Antibody variants against a bacterial DUF4258 domain-containing protein

The target, a bacterial DUF4258 domain-containing protein or one domain of it: MTTQFTGMKIFSTTLARDREAMGDNITRWIHDNQQLEIVDKIVTQSSDKEFHCLTITLFYRERPRP

The starting antibody Fv, with heavy and light variable domains: VH: EVQLVESGGGLVQPGGSLRLSCAASGFSISYLVMNWVRQAPGKGLEWVSWITSRGSESYYADSVKGRFTISRDNAKNSLSLQMNSLRDEDTAVYYCAREVFFFAAPGDDVWGQGTTVTVSS VL: DIQMTQSPSSVSASVGDRVTITCRASQGNSLLLAWYQQKPGKAPKFLIYAASNLASGVPSRFSGSGSGTDFTLTISSLQPEDFATYYCLQTGNYSDTFGGGTKVEIK

Predicted structure:
Amino acid sequence: MTTQFTGMKIFSTTLARDREAMGDNITRWIHDNQQLEIVDKIVTQSSDKEFHCLTITLFYRERPRP
Amino acid sequence: EVQLVESGGGLVQPGGSLRLSCAASGFSISYLVMNWVRQAPGKGLEWVSWITSRGSESYYADSVKGRFTISRDNAKNSLSLQMNSLRDEDTAVYYCAREVFFFAAPGDDVWGQGTTVTVSS
Amino acid sequence: DIQMTQSPSSVSASVGDRVTITCRASQGNSLLLAWYQQKPGKAPKFLIYAASNLASGVPSRFSGSGSGTDFTLTISSLQPEDFATYYCLQTGNYSDTFGGGTKVEIK
């Protein structure tokens, strides 16, 4: 395993109208948690006839500090 | 203290216009889909409109399409509903509400207390 | 546009009774079905999201079930504070639609 992480944050939406807010909320979360280093991401989508559920998982660890 | 407060209701004649406002305090609307919902006297709830967090899209119930316009001013933390060509059936208490949500666990449900619109000749 | 048929329109019940309210969507997959409670003179209060998940602070006597077009709200043992009107809400890609409401009254 070449990448180590200690936590993850999951963002998910089903409605298209929520995707704009989802992006902004992800950006806000990253800004508010600058003590964390984002070390990987996974974007997944599950779909049925009417809806697309979009999930973004961020994997993180604490930044080394002095 | 988290609040939504509607204003701008009143008595108006059929064919008239009215602009409702909704002021948010204690939280920012900038990251949320916002809604208008109305309730006619003695009747059930009717969804009216939603608008996306940046205002890029909005949608309306068929009963109000082409007559009502939802808008938001994120810098002022406010939501508006412009109502034109008003009809008797538009008489209702109008609520603004933040979208209880569908991504992650929902946040707390926040509705205003409503503002009353009466359309009468 | 989707129509929601909610039944019954009213029910008379006593404290301790089990109450079941149903909503039927005119079409589709209503994964985003919610239930609301409203008391006279008050704004609605959110109870259940995604058909079966309790909102924060909602007592466990409330439950929701169903999928597709048919959904139920059940109050397993009615309490005095549960006398209210209940609405389902179906959220689609574009429009949202409330059911007609069910008034739960003291017998």

The site comprised a helical face bearing Arg17, Asp18, Glu20, Ala21, Met22, Asp24, Asn25 and Arg28, a strand and loop running from Ser12 to Leu15, and a patch around Glu50, Phe51 and Cys53. Target residues carry no prefix here, while H: and L: mark the antibody's heavy and light chains, each numbered sequentially.

In the starting model, H:Glu99 and L:Asp96 formed salt bridges with Arg17. CDR-H1 and CDR-H2 lay against the helix, while CDR-H3 and the light chain met Leu15, and the light chain also reached Phe51. All structures and binding outcomes described here were computed, and experiments might show something different. Each candidate was made from, and compared with, the best design so far, called the reference.

The first candidate carried H:Phe101Val in CDR-H3, where the phenylalanine only grazed Asp18. Predicted binding was essentially unchanged. Valine made the same faint contact, suggesting that the ring contributed little in this pose. The starting design remained the reference.

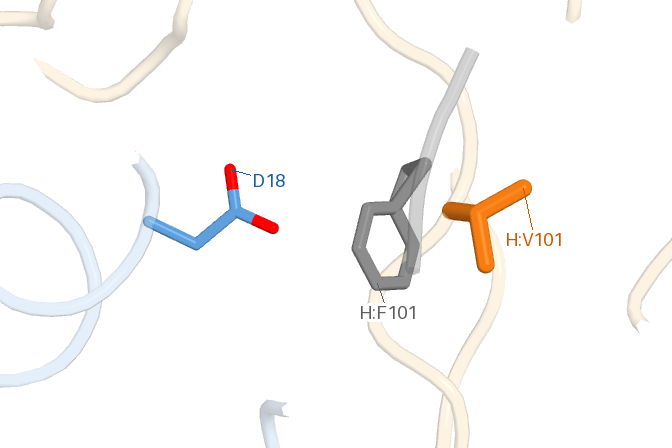
H:Phe101Val beside Asp18, with the old side chain in gray, the new one in orange and the target in blue. In every panel, a dashed line is a polar contact in that particular model; some don't hold up in repeat predictions, and the text doesn't count them.

H:Ser53Arg replaced a CDR-H2 serine that rested against Ala21 and hydrogen-bonded to its backbone. Predicted affinity decreased, and the change was dropped. The arginine could not be placed reliably. A long, charged side chain probably fitted poorly where a short hydroxyl had approached the helix backbone.

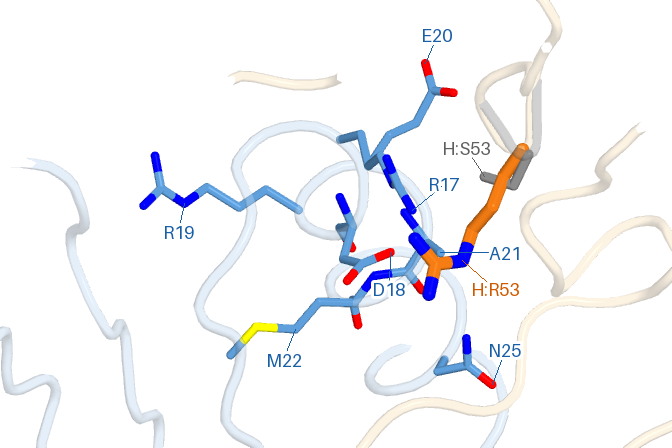
H:Ser53Arg laid onto the reference pose, with target residues Arg17 through Met22 and Asn25.

In CDR-L1, L:Asn29Ser shortened a side chain that hydrogen-bonded to Asp48. The candidate was expected to bind about as well as the reference and was not kept. Serine made no lasting contact with the target, so the bond to Asp48 appeared dispensable. Exposed hydrogen bonds often add little, because water can satisfy the same groups.

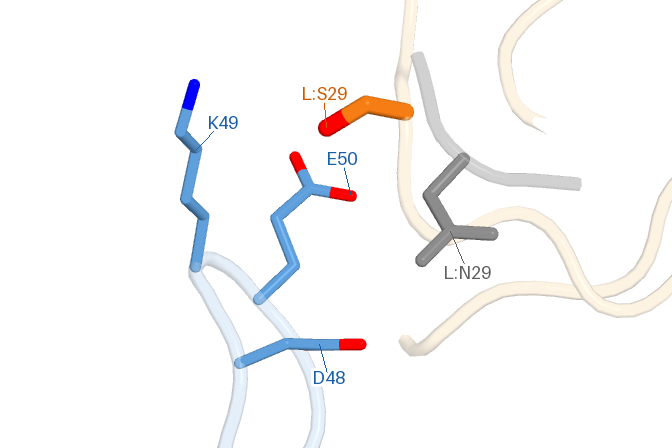
L:Asn29Ser with target residues Asp48, Lys49 and Glu50.

H:Phe102His put a smaller, more polar ring at a CDR-H3 position that leaned on Leu15. The change was computed to be neutral, and the reference stood. Histidine only brushed Leu15, which suggested that close packing from this position was not essential.

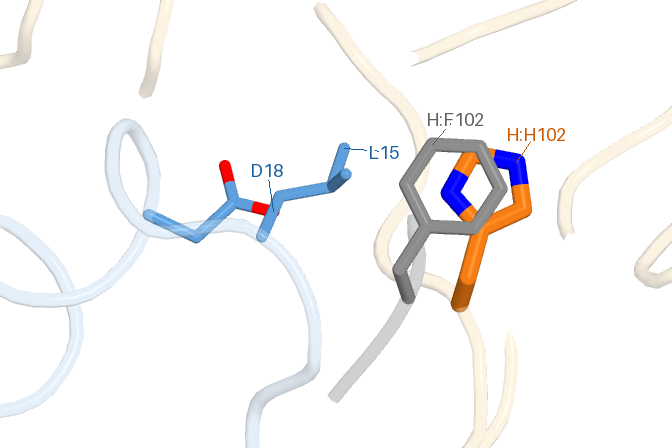
H:Phe102His with target residues Leu15 and Asp18.

The next candidate combined H:Val33Thr in CDR-H1 with H:Gly107Asp in CDR-H3. The valine lay against Arg17, while the glycine had no regular target partner. Predicted affinity stayed level, and neither change was retained. Threonine preserved the packing and added hydrogen bonds to Asp18 and the Arg17 backbone; the aspartate did not engage the target. The new bonds may merely have repaid the cost of removing water from polar groups, or the two changes may have offset each other.

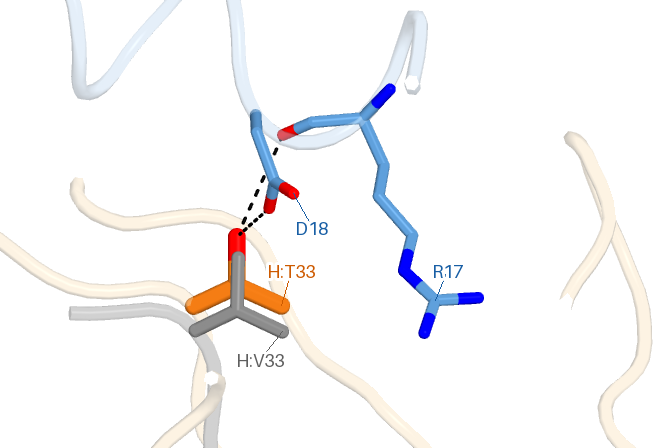
H:Val33Thr with target residues Arg17 and Asp18.

H:Ala104Ser added a hydroxyl to a CDR-H3 residue in glancing contact with Ser12. This was neither a better nor a poorer predicted binder, so alanine stayed. Serine touched Ser12 just as lightly, and its hydroxyl apparently found no useful partner.

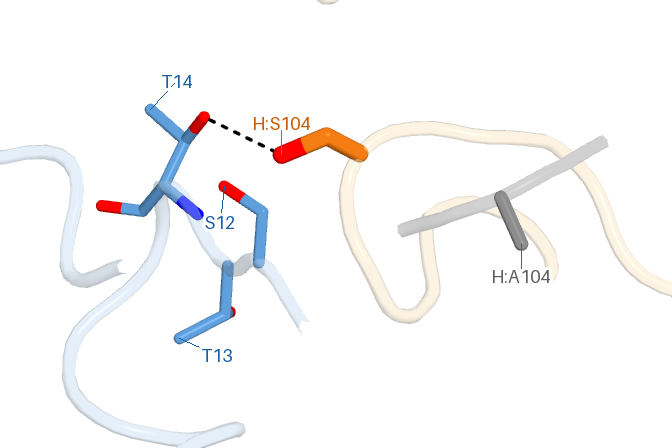
H:Ala104Ser near Ser12, Thr13 and Thr14, with the reference binder laid onto the new pose.

H:Ser53Gly removed the side chain that sat against Ala21 and bonded to its backbone. Predicted binding was weaker, and serine was retained. The model gave no dependable placement for the glycine. Since both a larger and a smaller residue had fared worse, the serine's combination of compact size and a hydroxyl seemed to matter.

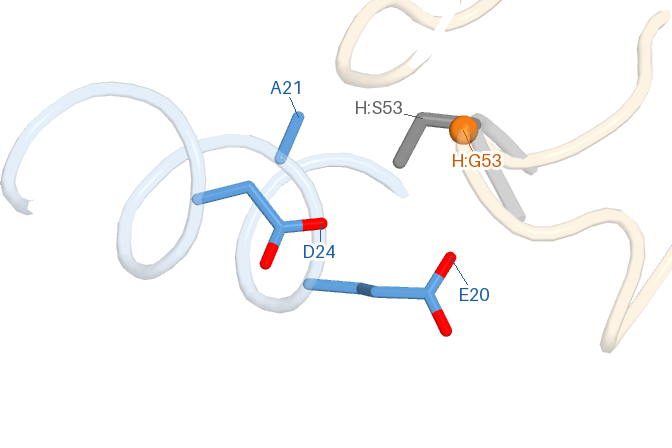
H:Ser53Gly with target residues Glu20, Ala21 and Asp24.

H:Ala104Arg introduced length and positive charge where alanine skimmed Ser12. Predicted affinity hardly moved, leaving the reference in place. The arginine's position was uncertain, so contacts could not explain the result. Taken with the serine variant, it suggested that side-chain identity mattered little here in this background.

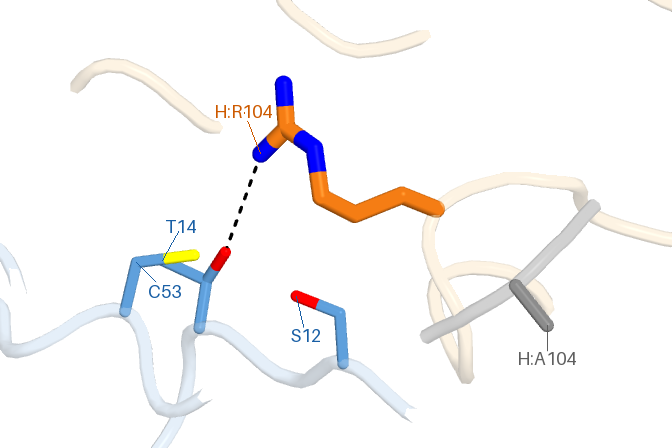
H:Ala104Arg with target residues Ser12, Thr14 and Cys53.

In CDR-H2, H:Ser56Thr added a methyl group to a residue hydrogen-bonded to Glu20. The candidate was a comparable predicted binder and was set aside. Threonine kept the bond and also packed against Glu20. The shared hydroxyl probably did the useful work, with little added by the methyl.

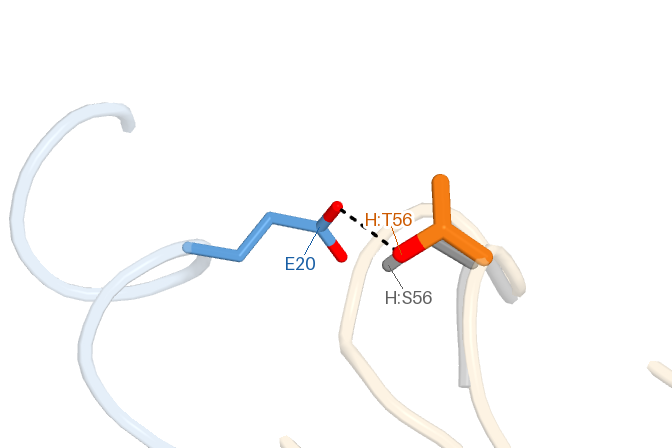
H:Ser56Thr with target residue Glu20.

L:Asp96Phe exchanged the CDR-L3 aspartate that formed a salt bridge with Arg17 for an aromatic residue. The change was computed to be unfavorable and was discarded. No trustworthy pose emerged for the phenylalanine, but a neutral ring cannot replace a carboxylate's charge, making loss of the salt bridge a likely cause.

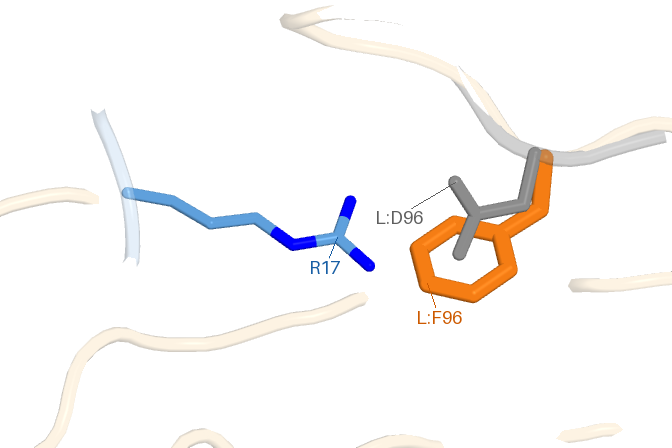
L:Asp96Phe laid onto the reference pose, with target residue Arg17.

H:Thr52Gln lengthened a CDR-H2 residue that both rested on Arg17 and hydrogen-bonded to Glu20. This candidate was expected to be a weaker binder, so threonine remained. The glutamine's contacts could not be assigned with confidence. Although also polar, it may have been too long and flexible to serve both target residues from the same spot.

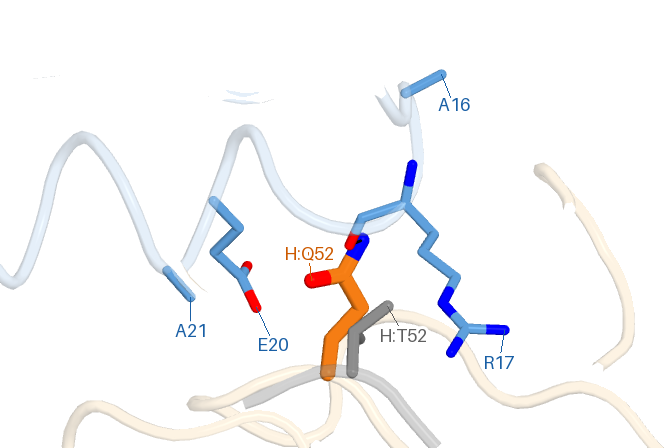
H:Thr52Gln with target residues Ala16, Arg17, Glu20 and Ala21.

In CDR-L3, L:Thr91Ala trimmed a side chain lying against Leu15. Predicted affinity increased, and this candidate became the reference. Alanine still packed against Leu15, so the contacts alone did not explain the gain. One possibility was that a nonpolar side chain suited the leucine's surroundings better than threonine's hydroxyl.

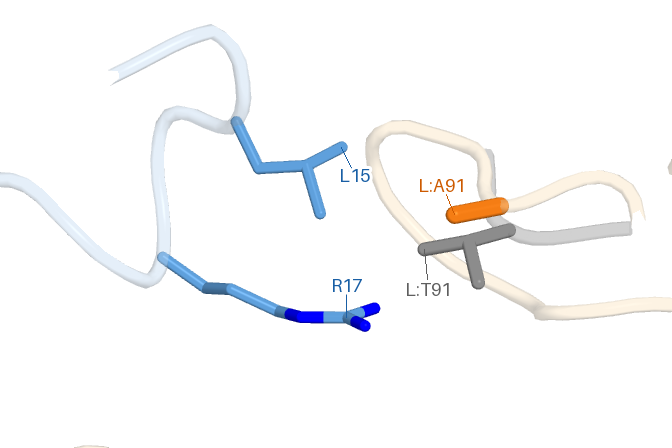
L:Thr91Ala with target residues Leu15 and Arg17.

H:Ser53Gly was then tried alongside the retained L:Ala91. In this reference, the serine had its contacts with Ala21 and also bonded to Glu20 through its own backbone. The result was a poorer predicted binder, and it was not kept. Glycine again lacked a well-defined placement. The same outcome in both backgrounds supported a role for the serine side chain, perhaps in steadying the loop as well as bonding to the target.

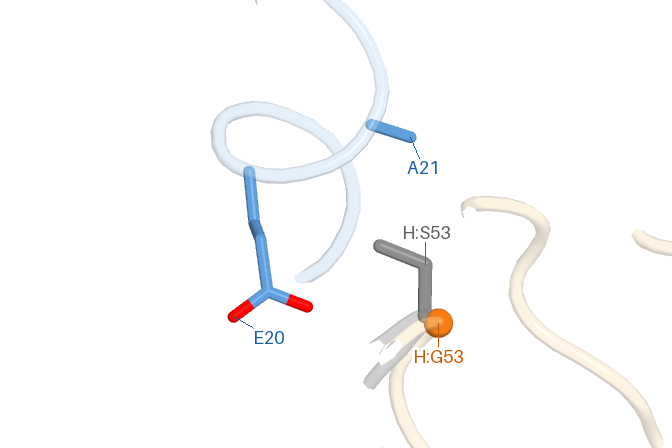
H:Ser53Gly with target residues Glu20 and Ala21.

H:Leu32Tyr placed an aromatic ring at a CDR-H1 position where leucine made no consistent target contact. Predicted binding was much stronger, and the change was carried into a new reference. The tyrosine itself only grazed Ala21 and Arg28, but contacts shifted elsewhere. H:Phe101 now packed against Thr13 and Met22, and the backbone of H:Ala104 hydrogen-bonded to that of Ser12, while L:Asn29 lost its packing against Phe51. The tyrosine may therefore have acted indirectly, supporting CDR-H3 in a position that fitted the target's strand and helix.

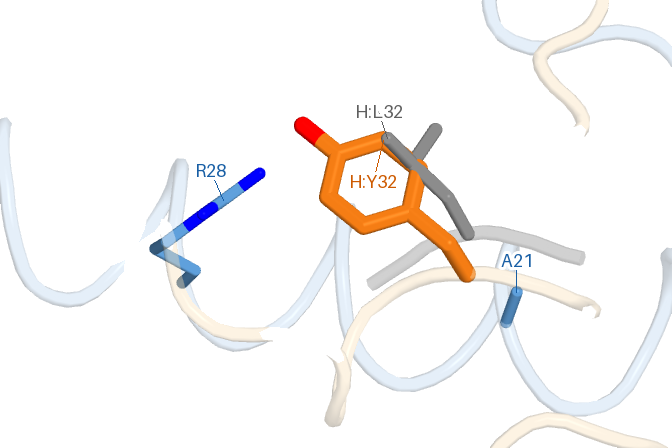
H:Leu32Tyr with target residues Ala21 and Arg28.

H:Glu99Arg reversed the charge of a CDR-H3 residue that formed a salt bridge with Arg17 but also lay near the negatively charged Asp18. Predicted affinity decreased sharply, and glutamate stayed. The new arginine could not be located with any certainty. Replacing attraction to Arg17 with repulsion probably outweighed anything a positive charge could gain from Asp18.

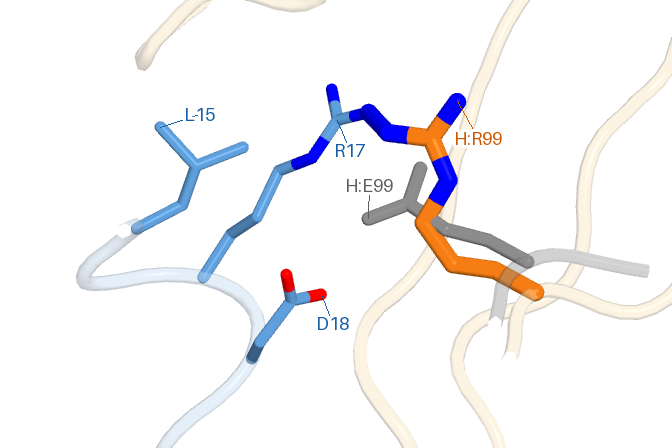
H:Glu99Arg with target residues Leu15, Arg17 and Asp18.

Another candidate paired H:Glu99Asp, which shortened that same partner of Arg17, with L:Leu31Trp, which enlarged a CDR-L1 residue resting on Thr14. Together they were computed to be unfavorable, and the reference held. Aspartate kept the salt bridge and remained close to Asp18. Tryptophan made no stable target contact, and a hydrogen bond from the L:Gly92 backbone to Arg17 disappeared. Altered geometry around Arg17 or lost packing at Thr14 could have been responsible, but neither change was tested alone.

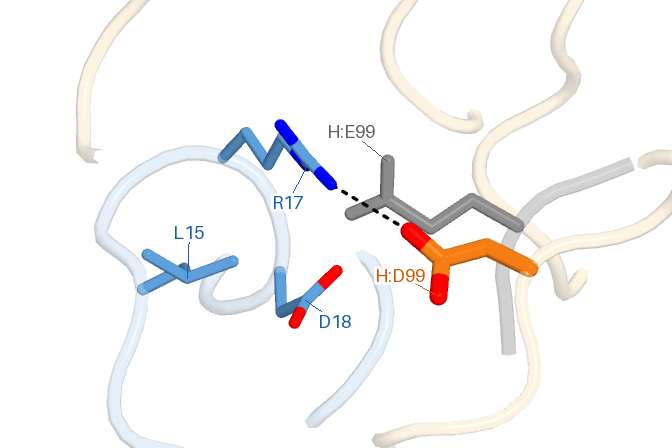
H:Glu99Asp with target residues Leu15, Arg17 and Asp18.

H:Asp108Phe and L:Ala91Phe were also made together. The CDR-H3 aspartate had no persistent target contact, and the alanine by now only brushed Leu15 and Arg17. The candidate was expected to be a stronger binder and became the reference with both changes. L:Phe91 packed against Leu15 and H:Phe108 lightly touched Arg17, although the bond from the L:Gly92 backbone to Arg17 was lost. Added nonpolar contact may have helped, but the credit could not be divided. That phenylalanine was accommodated at L:91 suggested that the earlier gain with alanine had not been simply a matter of making room.

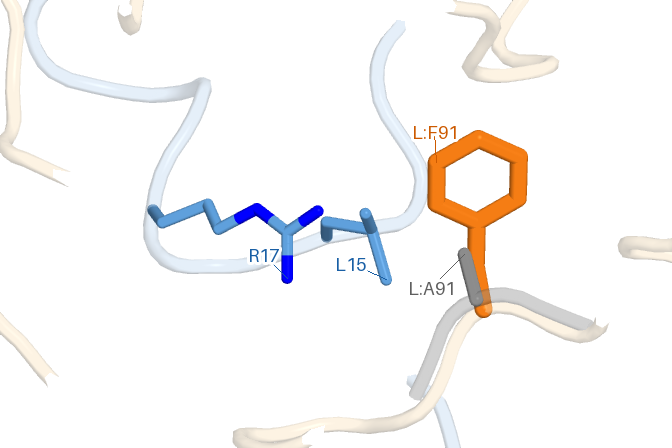
L:Ala91Phe with target residues Leu15 and Arg17.

L:Gly28Arg put a positive side chain in CDR-L1, where glycine was in marginal contact with Glu50. Predicted binding remained about the same, and the change was not adopted. Arginine formed no enduring contact with Glu50 or any other target residue. Elsewhere, H:Phe101 gained packing against Ala21 without evident benefit. A nearby opposite charge was apparently not enough to hold a flexible side chain in a salt bridge.

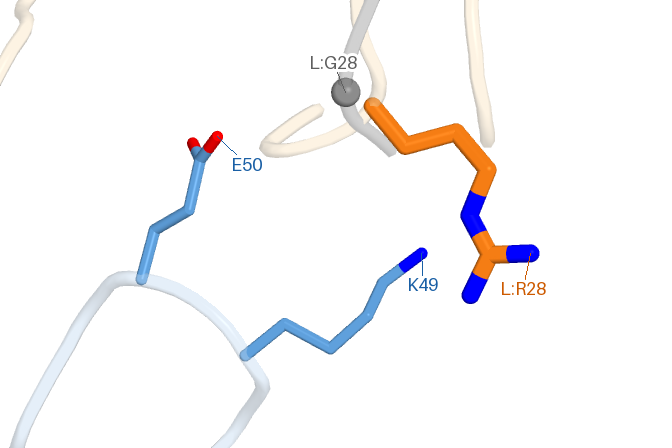
L:Gly28Arg with target residues Lys49 and Glu50.

The best design overall differed from the start by H:Leu32Tyr, H:Asp108Phe and L:Thr91Phe, the last reached by way of alanine. It was a far better predicted binder than the starting antibody, although its interface was modelled with only moderate confidence.

Its sequence: VH: EVQLVESGGGLVQPGGSLRLSCAASGFSISYYVMNWVRQAPGKGLEWVSWITSRGSESYYADSVKGRFTISRDNAKNSLSLQMNSLRDEDTAVYYCAREVFFFAAPGFDVWGQGTTVTVSS VL: DIQMTQSPSSVSASVGDRVTITCRASQGNSLLLAWYQQKPGKAPKFLIYAASNLASGVPSRFSGSGSGTDFTLTISSLQPEDFATYYCLQFGNYSDTFGGGTKVEIK

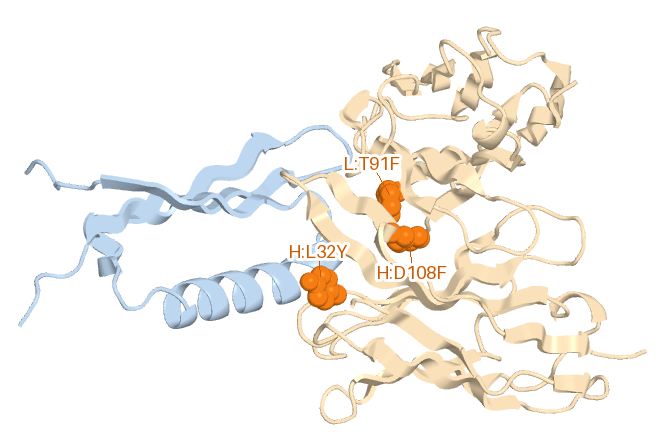
The whole final complex, with the target in pale blue, the binder in pale orange and the side chains that differ from the start as orange spheres.

Against this target, the predictions favored acidic partners for Arg17, supplied by H:Glu99 and L:Asp96, with H:Val33 and H:Trp50 packed against the same arginine. Around Glu20 and Ala21, they favored short hydroxyl-bearing residues: threonine at H:52 and serine at H:53, with serine and threonine about equal at H:56. H:Arg54 paired with Asp24, H:Tyr31 covered Asp24, Asn25 and Arg28, and L:Leu32 and L:Asn93 met Phe51, although none of these four antibody positions was varied.

The predictions also favored a nonpolar side chain at L:91, beside Leu15, with phenylalanine there and at H:108 supported only as a pair. The largest gain came with tyrosine at H:32, apparently through a better fit of CDR-H3. In the final model, H:Phe101 lay against Thr13, Asp18 and Met22, the H:Ala104 backbone bonded to Ser12 and Thr14, and H:Pro106 rested on Leu15. The tolerance seen at H:101 and H:104 predated this arrangement and might not extend to it.

The changes to avoid, by these predictions, were a positive charge at H:99, replacement of the acid at L:96 by a nonpolar ring, a longer side chain at H:52, and either great bulk or no side chain at H:53. Extra polar or charged groups at loosely contacting positions brought no predicted gain in affinity.